# Mutating an antibody Fv against an Amycolatopsis nuclease family protein

The target is a PD-(D/E)XK nuclease family protein from Amycolatopsis, possibly a single domain of it: MTAGTAATADAITGLLTGYTFTWTNEGELAGQLAAVLSAAGIDVRREARLGPRCRIDLLTGRVGIEVKVKGTAEDVARQLQRYAATGAVDELVLATTRAAHRDMPAELGGVPVTVAYLVHLA

The starting Fv is: VH: QVQLQQPGAEVVKPGASVRLSCKASGYTFTSPWFNWVKQRPGQGLEWIGNINLRKGVTNHNEKFKSKATLTADTSSSTAYMQLSSLTSDDSAVYYCARPIRGSYGFGYWGQGTTLTVSS VL: DVQMTQSPASLSVSVGETVTITCRASENIYNNLAWYQQKQGKSPQLLVYAASRLEAGVPSRFSGSGSGTQYSLKINSLQSEDFGSYYCQHDEYPPYTFGSGTKLEIK

A model of the two together, with the target as the first chain:
Amino acid sequence: MTAGTAATADAITGLLTGYTFTWTNEGELAGQLAAVLSAAGIDVRREARLGPRCRIDLLTGRVGIEVKVKGTAEDVARQLQRYAATGAVDELVLATTRAAHRDMPAELGGVPVTVAYLVHLA
Amino acid sequence: QVQLQQPGAEVVKPGASVRLSCKASGYTFTSPWFNWVKQRPGQGLEWIGNINLRKGVTNHNEKFKSKATLTADTSSSTAYMQLSSLTSDDSAVYYCARPIRGSYGFGYWGQGTTLTVSS
Amino acid sequence: DVQMTQSPASLSVSVGETVTITCRASENIYNNLAWYQQKQGKSPQLLVYAASRLEAGVPSRFSGSGSGTQYSLKINSLQSEDFGSYYCQHDEYPPYTFGSGTKLEIK
Repeated sequence: MTAGTAATADAITGLLTGYTFTWTNEGELAGQLAAVLSAAGIDVRREARLGPRCRIDLLTGRVGIEVKVKGTAEDVARQLQRYAATGAVDELVLATTRAAHRDMPAELGGVPVTVAYLVHLA
Repeated sequence: QVQLQQPGAEVVKPGASVRLSCKASGYTFTSPWFNWVKQRPGQGLEWIGNINLRKGVTNHNEKFKSKATLTADTSSSTAYMQLSSLTSDDSAVYYCARPIRGSYGFGYWGQGTTLTVSS
Repeated sequence: DVQMTQSPASLSVSVGETVTITCRASENIYNNLAWYQQKQGKSPQLLVYAASRLEAGVPSRFSGSGSGTQYSLKINSLQSEDFGSYYCQHDEYPPYTFGSGTKLEIK
């Protein structure tokens, strides 16, 4: 992926699932994901605002990426629904260490959702 | 090629309502969000709001919340904006616009509908 | 909401000159800044997105720069077809407010 080219959710998911990660919390994992994306030439912003009361872990262009290491699929879906409703994103990627999150609906609030299942090294 | 089709003109009387349309055509790797923009004669651009064509979720500029109602018909790829209780201040060109998918800015613009509110 | 302050409101310049138009956001918009050109009687056209990236087909005499709250559009060696109005817009998250515009007129 060249610098300045907008990445799709599928390209991001393909890239991230090619790595293994270690973490003690979501912030460290989000940092590793940001480093992988940056090294691939994808401009990414951490802790990006999608609205006055709404932040997402990573944003590149209009593709939002939320990192999860815990939580129920239902709670995560509600959170992604809030992000979808903001109008600030065209696609969402759920980068998750939880196999249970793989059942996420493929679309929430009119915004496509792609799941990147992340493999833990440690 | 992506096109956003809008009627060229509408003439309506004060106090009435009007429904403006924006139909998307062509193969697109495009944002699901349709944006509406107002431009009064000789003046700048104002963002009115947007609507998600796939689900009908809306966001408004607070200034236009009571004036503009946004709806969409997914099967025809058409966004609608109804403007109510029309006054001469509503006379303007109204554009629809869309971001290019995964990119920034509004890369696709309709030709605009010129609305004239006249006694 | 993010407010966009654009200057100057108008410029009277000659073909061949270099012009700079500026836009200030009321808060950091993280390069989520677009520039549009609008010719009389026509729809706006995207010139620059992501603060510095040229849309396809835009001549290289146009360039965008800036970061944080301060952004600029530069037109080198102005051509006769460049006269018209220019607008900035932030596109971080709604409402996607525009600057007030700059009218570029022939001297």

Numbering runs sequentially along each chain. Binder residues are marked VH or VL, and all others belong to the target. Nothing here is measured; every structure and effect is a prediction.

The site is largely loops, with a helix end and some strand edges. VH covers A85 to E91 and the loop from E107 to G110, and its CDR-H3 reaches G61 and R62. VL meets D43, R45 and the stretch from R49 to P52, as well as R62 and G87. Each step is compared with the baseline, the best design so far.

## Step 1: VH G102K, VL Y30F and VL Y96R

VH G102 grazes A6, G61, R62 and D90, and VL Y30 rests against R45. VL Y96 hydrogen-bonds to R62 and the G87 backbone.

Predicted binding is much weaker, and the complex cannot be modelled reliably. New positive charges near R62 are a plausible cause, but the mutations cannot be judged separately.

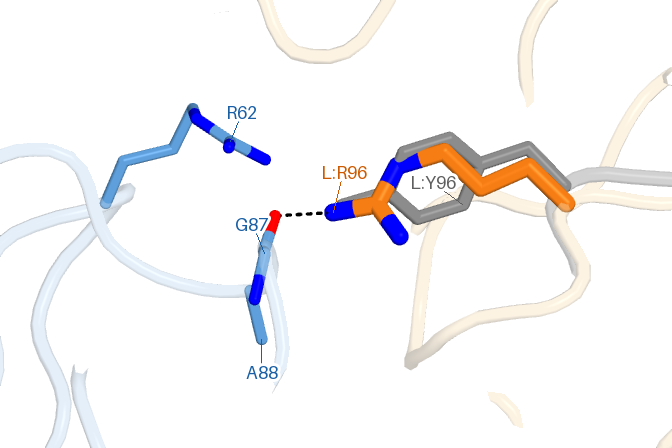
VL Y96R with R62, G87 and A88, showing the old side chain in gray, the new one in orange and target residues in blue. Only one of the repeated predictions is pictured each time, with dashes for its possible hydrogen bonds; the text follows the consensus of the predictions, so the two can differ.

## Step 2: VH S103L

VH S103, in CDR-H3, makes only glancing contact with A6 and R62.

With leucine, predicted binding is far weaker and the binding mode is uncertain. The loop may not accommodate the extra bulk in this setting, though such light contacts explain little.

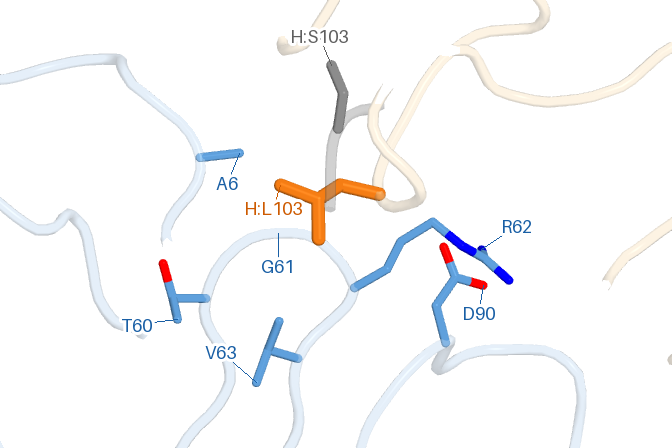
VH S103L laid onto the earlier design's pose, with A6, T60 to V63 and D90.

## Step 3: VH P32N

VH P32, in CDR-H1, sits against D90, to which its neighbor VH S31 hydrogen-bonds.

The mutation leaves predicted binding much weaker, with no dependable structure. Proline restricts the backbone, so it may hold this loop in shape for D90.

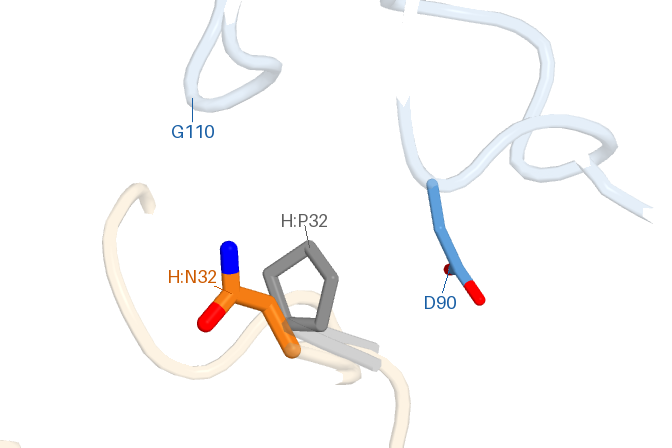
VH P32N beside D90 and G110.

## Step 4: VH R101E

VH R101, in CDR-H3, lies against E91 and forms a salt bridge with it.

Predicted binding is weaker, and the Fv's placement becomes unclear. Reversing the charge probably turns attraction into repulsion at the acidic D90 and E91.

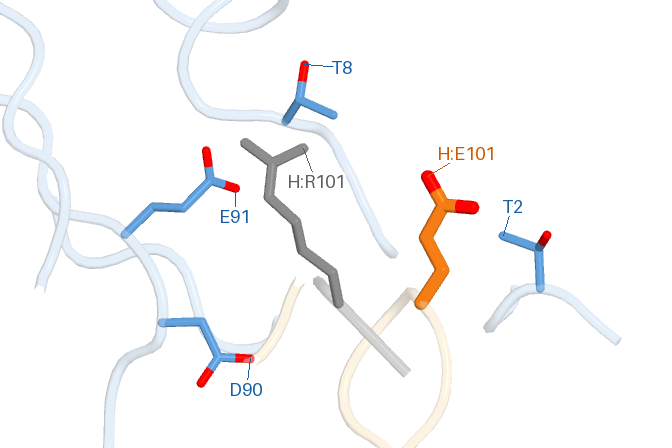
VH R101E with T2, T8, D90 and E91.

## Step 5: VL Y93V

VL Y93, in CDR-L3, stretches across R49, L50, G51 and P52.

Valine gives far weaker predicted binding and no convincing complex. A flat ring suits a surface of glycine and proline, and a short, branched side chain probably cannot cover it.

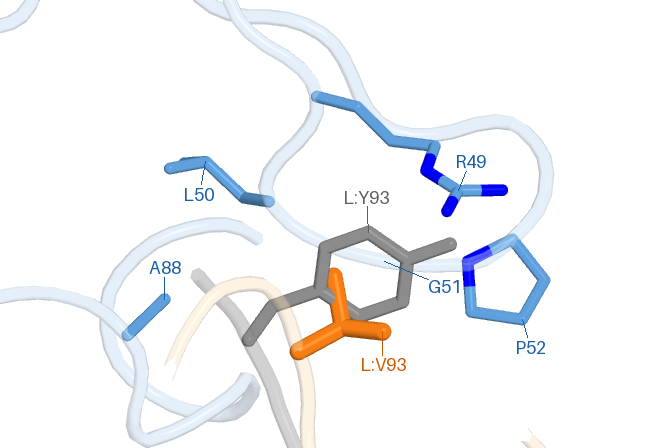
VL Y93V with R49 to P52 and A88.

## Step 6: VH V57N

VH V57, in CDR-H2, touches A85 at the end of a helix.

Here predicted binding is much weaker, and no trustworthy arrangement emerges. An amide is likely a poor partner for alanine's methyl group, since it would shed water without gaining a hydrogen bond from it.

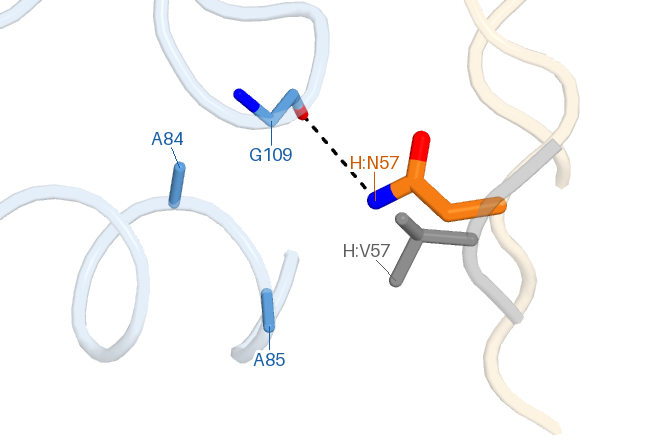
VH V57N near A84, A85 and G109.

## Step 7: VL P94L

VL P94, in CDR-L3, nestles against G87.

Predicted binding becomes far weaker, and the docking is unresolved. Glycine allows a close approach, which leucine may obstruct while also loosening the binder's loop.

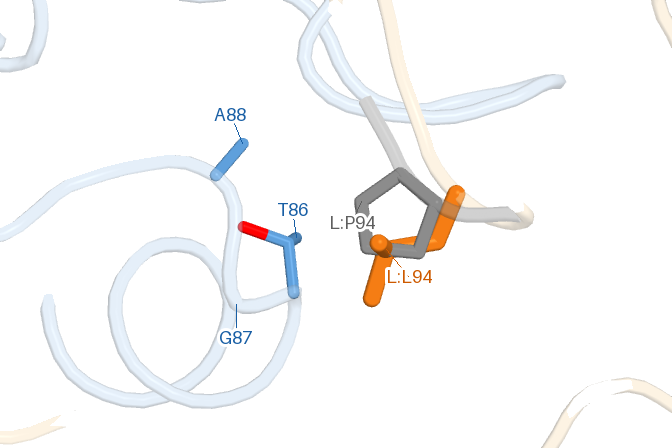
VL P94L facing T86, G87 and A88.

## Step 8: VH P32A

VH P32, the proline against D90, now becomes alanine.

Predicted binding is again much weaker, without a reliable model. Both a polar and a small nonpolar replacement fare badly, suggesting that the ring's shape or backbone restraint is what matters.

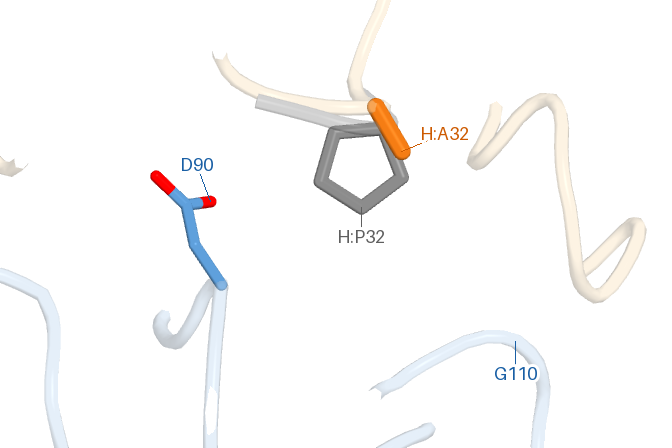
VH P32A laid onto the earlier design's pose, with D90 and G110.

## Step 9: VL P94Y

Tyrosine replaces VL P94 at its contact with G87.

The result is far weaker predicted binding and an uncertain complex. Like leucine, tyrosine is larger than proline and frees the backbone, so crowding or a changed loop could account for both.

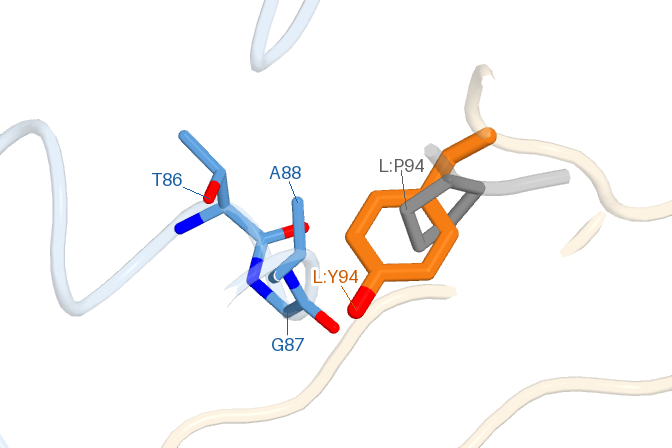
VL P94Y laid onto the earlier design's pose, with T86, G87 and A88.

## Step 10: VH R54N, VH G102Q and VL Y93L

VH R54, in CDR-H2, pairs with E107, lies along G110 and hydrogen-bonds to its backbone. VH G102 skims A6, G61, R62 and D90, while VL Y93 covers R49 to P52.

Together they make predicted binding much weaker, with no credible placement. Losing the VL Y93 ring fits step 5, but either VH mutation could contribute.

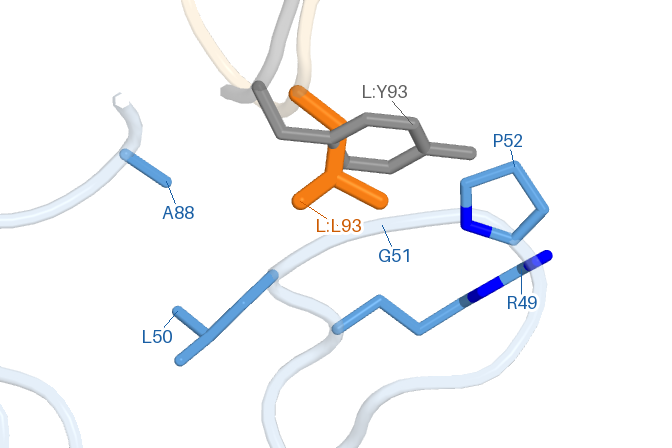
VL Y93L laid onto the earlier design's pose, with R49 to P52 and A88.

## Step 11: VH P99A

VH P99, near the start of CDR-H3, leans against R62.

Predicted binding is stronger, and this design becomes the baseline. The alanine only brushes R62 and D90, but the VH G102 backbone now hydrogen-bonds to D90 and the R62 backbone. The VL N28 backbone also bonds to R49, while VH N59 loses its bond to the T86 backbone. Removing the proline probably lets CDR-H3 settle closer, so the benefit seems to come through the main chain.

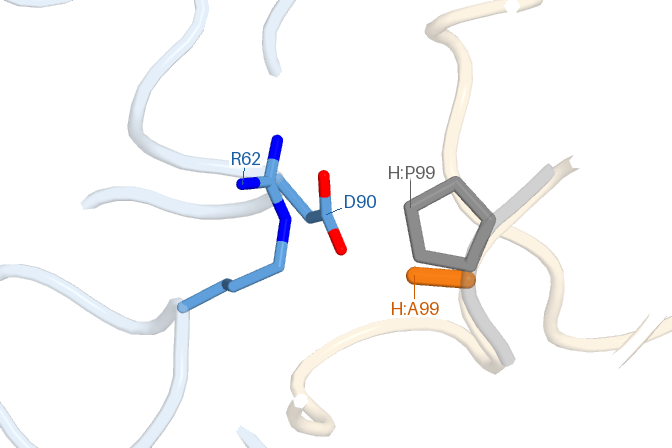
VH P99A with R62 and D90.

## Step 12: VH S103L

In the baseline carrying VH A99, VH S103 lightly touches A6, R62 and D90.

Predicted binding is far weaker with leucine, which only grazes A6 and R62. VL Y49 loses a hydrogen bond to the G4 backbone, and VL E92 no longer lies against R49. In exchange, VH N59 regains the T86 backbone and VL P94 reaches A88. The Fv may shift to make room, though these trades do not clearly explain so large a loss.

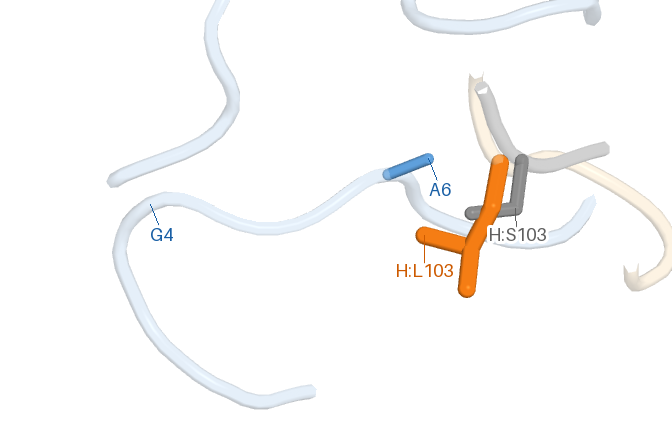
VH S103L beside G4 and A6.

## Step 13: VH Y104R

VH Y104, in CDR-H3, rests on G61 and hydrogen-bonds to its backbone.

Arginine makes predicted binding stronger and joins the baseline. It keeps the G61 contacts, adds a hydrogen bond to the A88 backbone and lies against R62. Arginine is a good donor to backbone carbonyls, which may outweigh the like charge of R62. Nearby, VH R101 trades close contact with E91 for T8, and VH G102 loses its bond to D90.

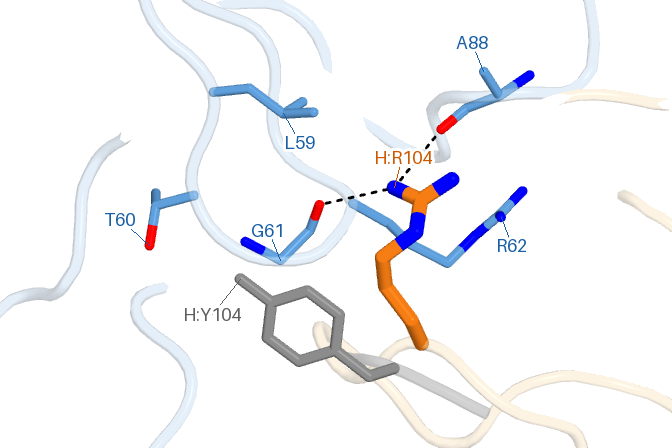
VH Y104R with L59 to R62 and A88.

## Step 14: VH S103L, VH G107P and VL R53K

VH S103 sits loosely by A6 and R62, and VH G107, later in CDR-H3, has no lasting target contact. VL R53, in CDR-L2, touches G4 and forms a salt bridge with D43.

Predicted binding is stronger, so all three are carried forward. VH L103 now fits against A6, while VH P107 stays clear of the target. VL K53 keeps the D43 bridge and hydrogen-bonds to the G4 backbone.

Elsewhere, VH R101 returns from T8 to E91, VH G102 recovers its D90 bond and VL P94 touches A88. VH R104 gives up the A88 backbone, and VL Y30 loses contact with R49. Leucine alone was costly twice, so the accompanying mutations or VH R104 may make room for it. No single mutation can be credited.

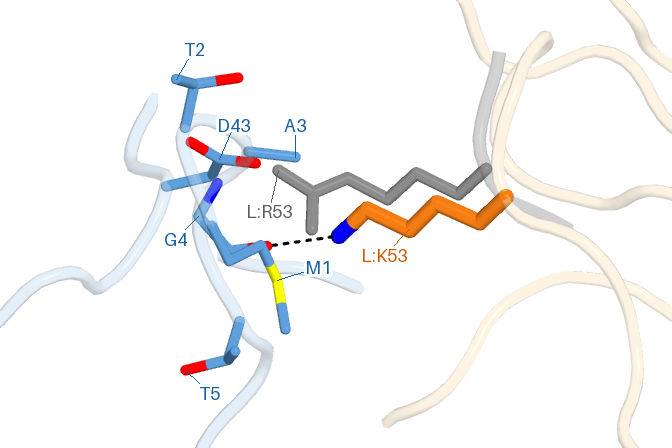
VL R53K with M1 to T5 and D43.

## Step 15: VH R54L

VH R54 forms a salt bridge with E107 and lies against G110.

Predicted binding is essentially unchanged, so the baseline keeps arginine. The leucine touches both E107 and G110, and neighboring VH K55 takes up a salt bridge with E107. That handover probably offsets the lost charge.

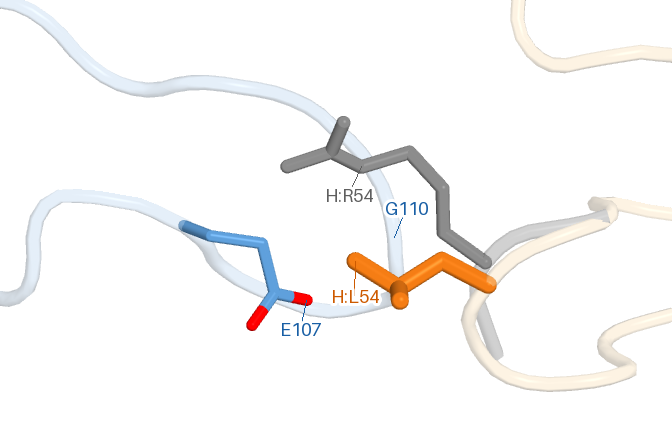
VH R54L with E107 and G110.

## Step 16: VH P32G, VH G102A and VH R104K

VH P32 abuts D90, and the VH G102 backbone hydrogen-bonds to D90 and the R62 backbone. VH R104 lies against G61 and R62 and bonds to the G61 backbone.

This combination gives much weaker predicted binding and no reliable complex. The earlier VH P32 mutations suggest that losing proline could suffice, so the cost of the other two is unknown.

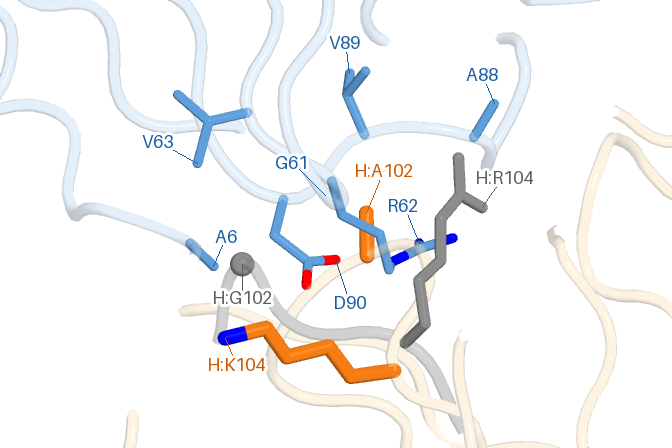
VH G102A and VH R104K laid onto the earlier design's pose, with A6, G61 to V63 and A88 to D90.

## Step 17: VH N52Y

VH N52, in CDR-H2, fits against G110 and hydrogen-bonds to its backbone.

With tyrosine, predicted binding is far weaker and the Fv has no well-defined position. The ring is probably too large to reproduce the amide's short-range bond.

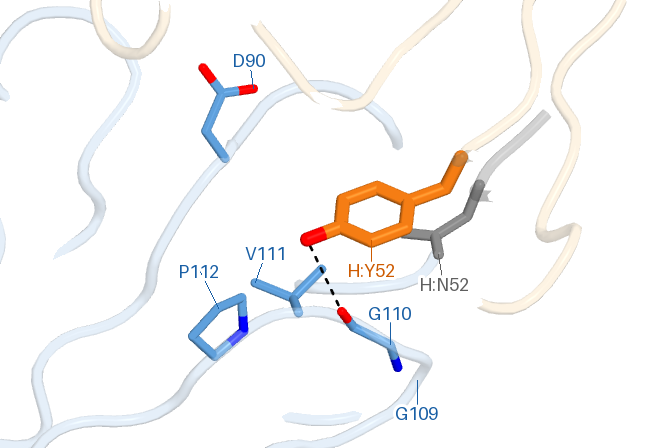
VH N52Y with D90 and G109 to P112.

## The resulting design

The best design overall comes from step 14 and carries VH P99A, VH S103L, VH Y104R, VH G107P and VL R53K. Its predicted binding is much stronger than that of the starting Fv, and its interface is modelled with confidence.

Its sequence is: VH: QVQLQQPGAEVVKPGASVRLSCKASGYTFTSPWFNWVKQRPGQGLEWIGNINLRKGVTNHNEKFKSKATLTADTSSSTAYMQLSSLTSDDSAVYYCARAIRGLRGFPYWGQGTTLTVSS VL: DVQMTQSPASLSVSVGETVTITCRASENIYNNLAWYQQKQGKSPQLLVYAASKLEAGVPSRFSGSGSGTQYSLKINSLQSEDFGSYYCQHDEYPPYTFGSGTKLEIK

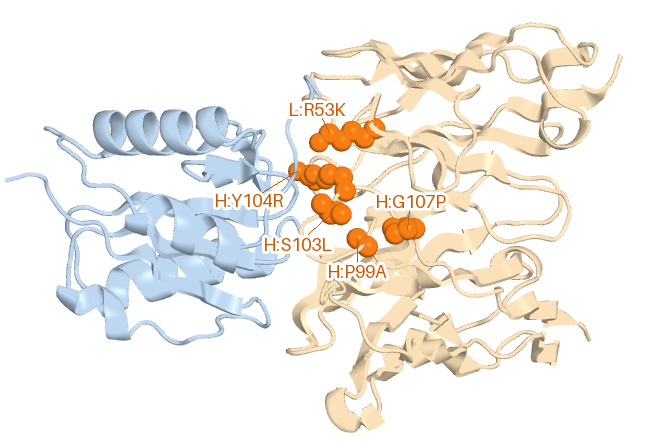
The whole final complex, with the target in pale blue, the binder in pale orange and side chains that differ from the start as orange spheres.

## What this target wants

The predictions favor a binder that fits closely against exposed backbone. At G61, R62 and D90, they favor alanine at VH 99, apparently freeing the VH G102 main chain to hydrogen-bond, and arginine at VH 104. Glycine is the cautious choice at VH 102, although its replacements appear only in combinations.

Around this center, they favor proline at VH 32 against D90 and at VL 94 against G87, a small amide at VH 52 for G110, a nonpolar side chain at VH 57 for A85, and an aromatic ring at VL 93 over R49 to P52. VH W33 and VL Y96 also hold the loop around G87, but neither is tested alone.

Charges are best kept complementary, with VH R101 by E91, a basic VL 53 by D43, and VL E27 and VL E92 by the R45 and R49 patch. VH 54 tolerates leucine, probably because VH K55 can serve E107.

The predictions argue against an acid at VH 101, a polar side chain at VH 57, bulk at VH 52, loss of the VL Y93 ring and replacement of VH P32 or VL P94. Leucine at VH 103 is favored only in the company it has in the final design.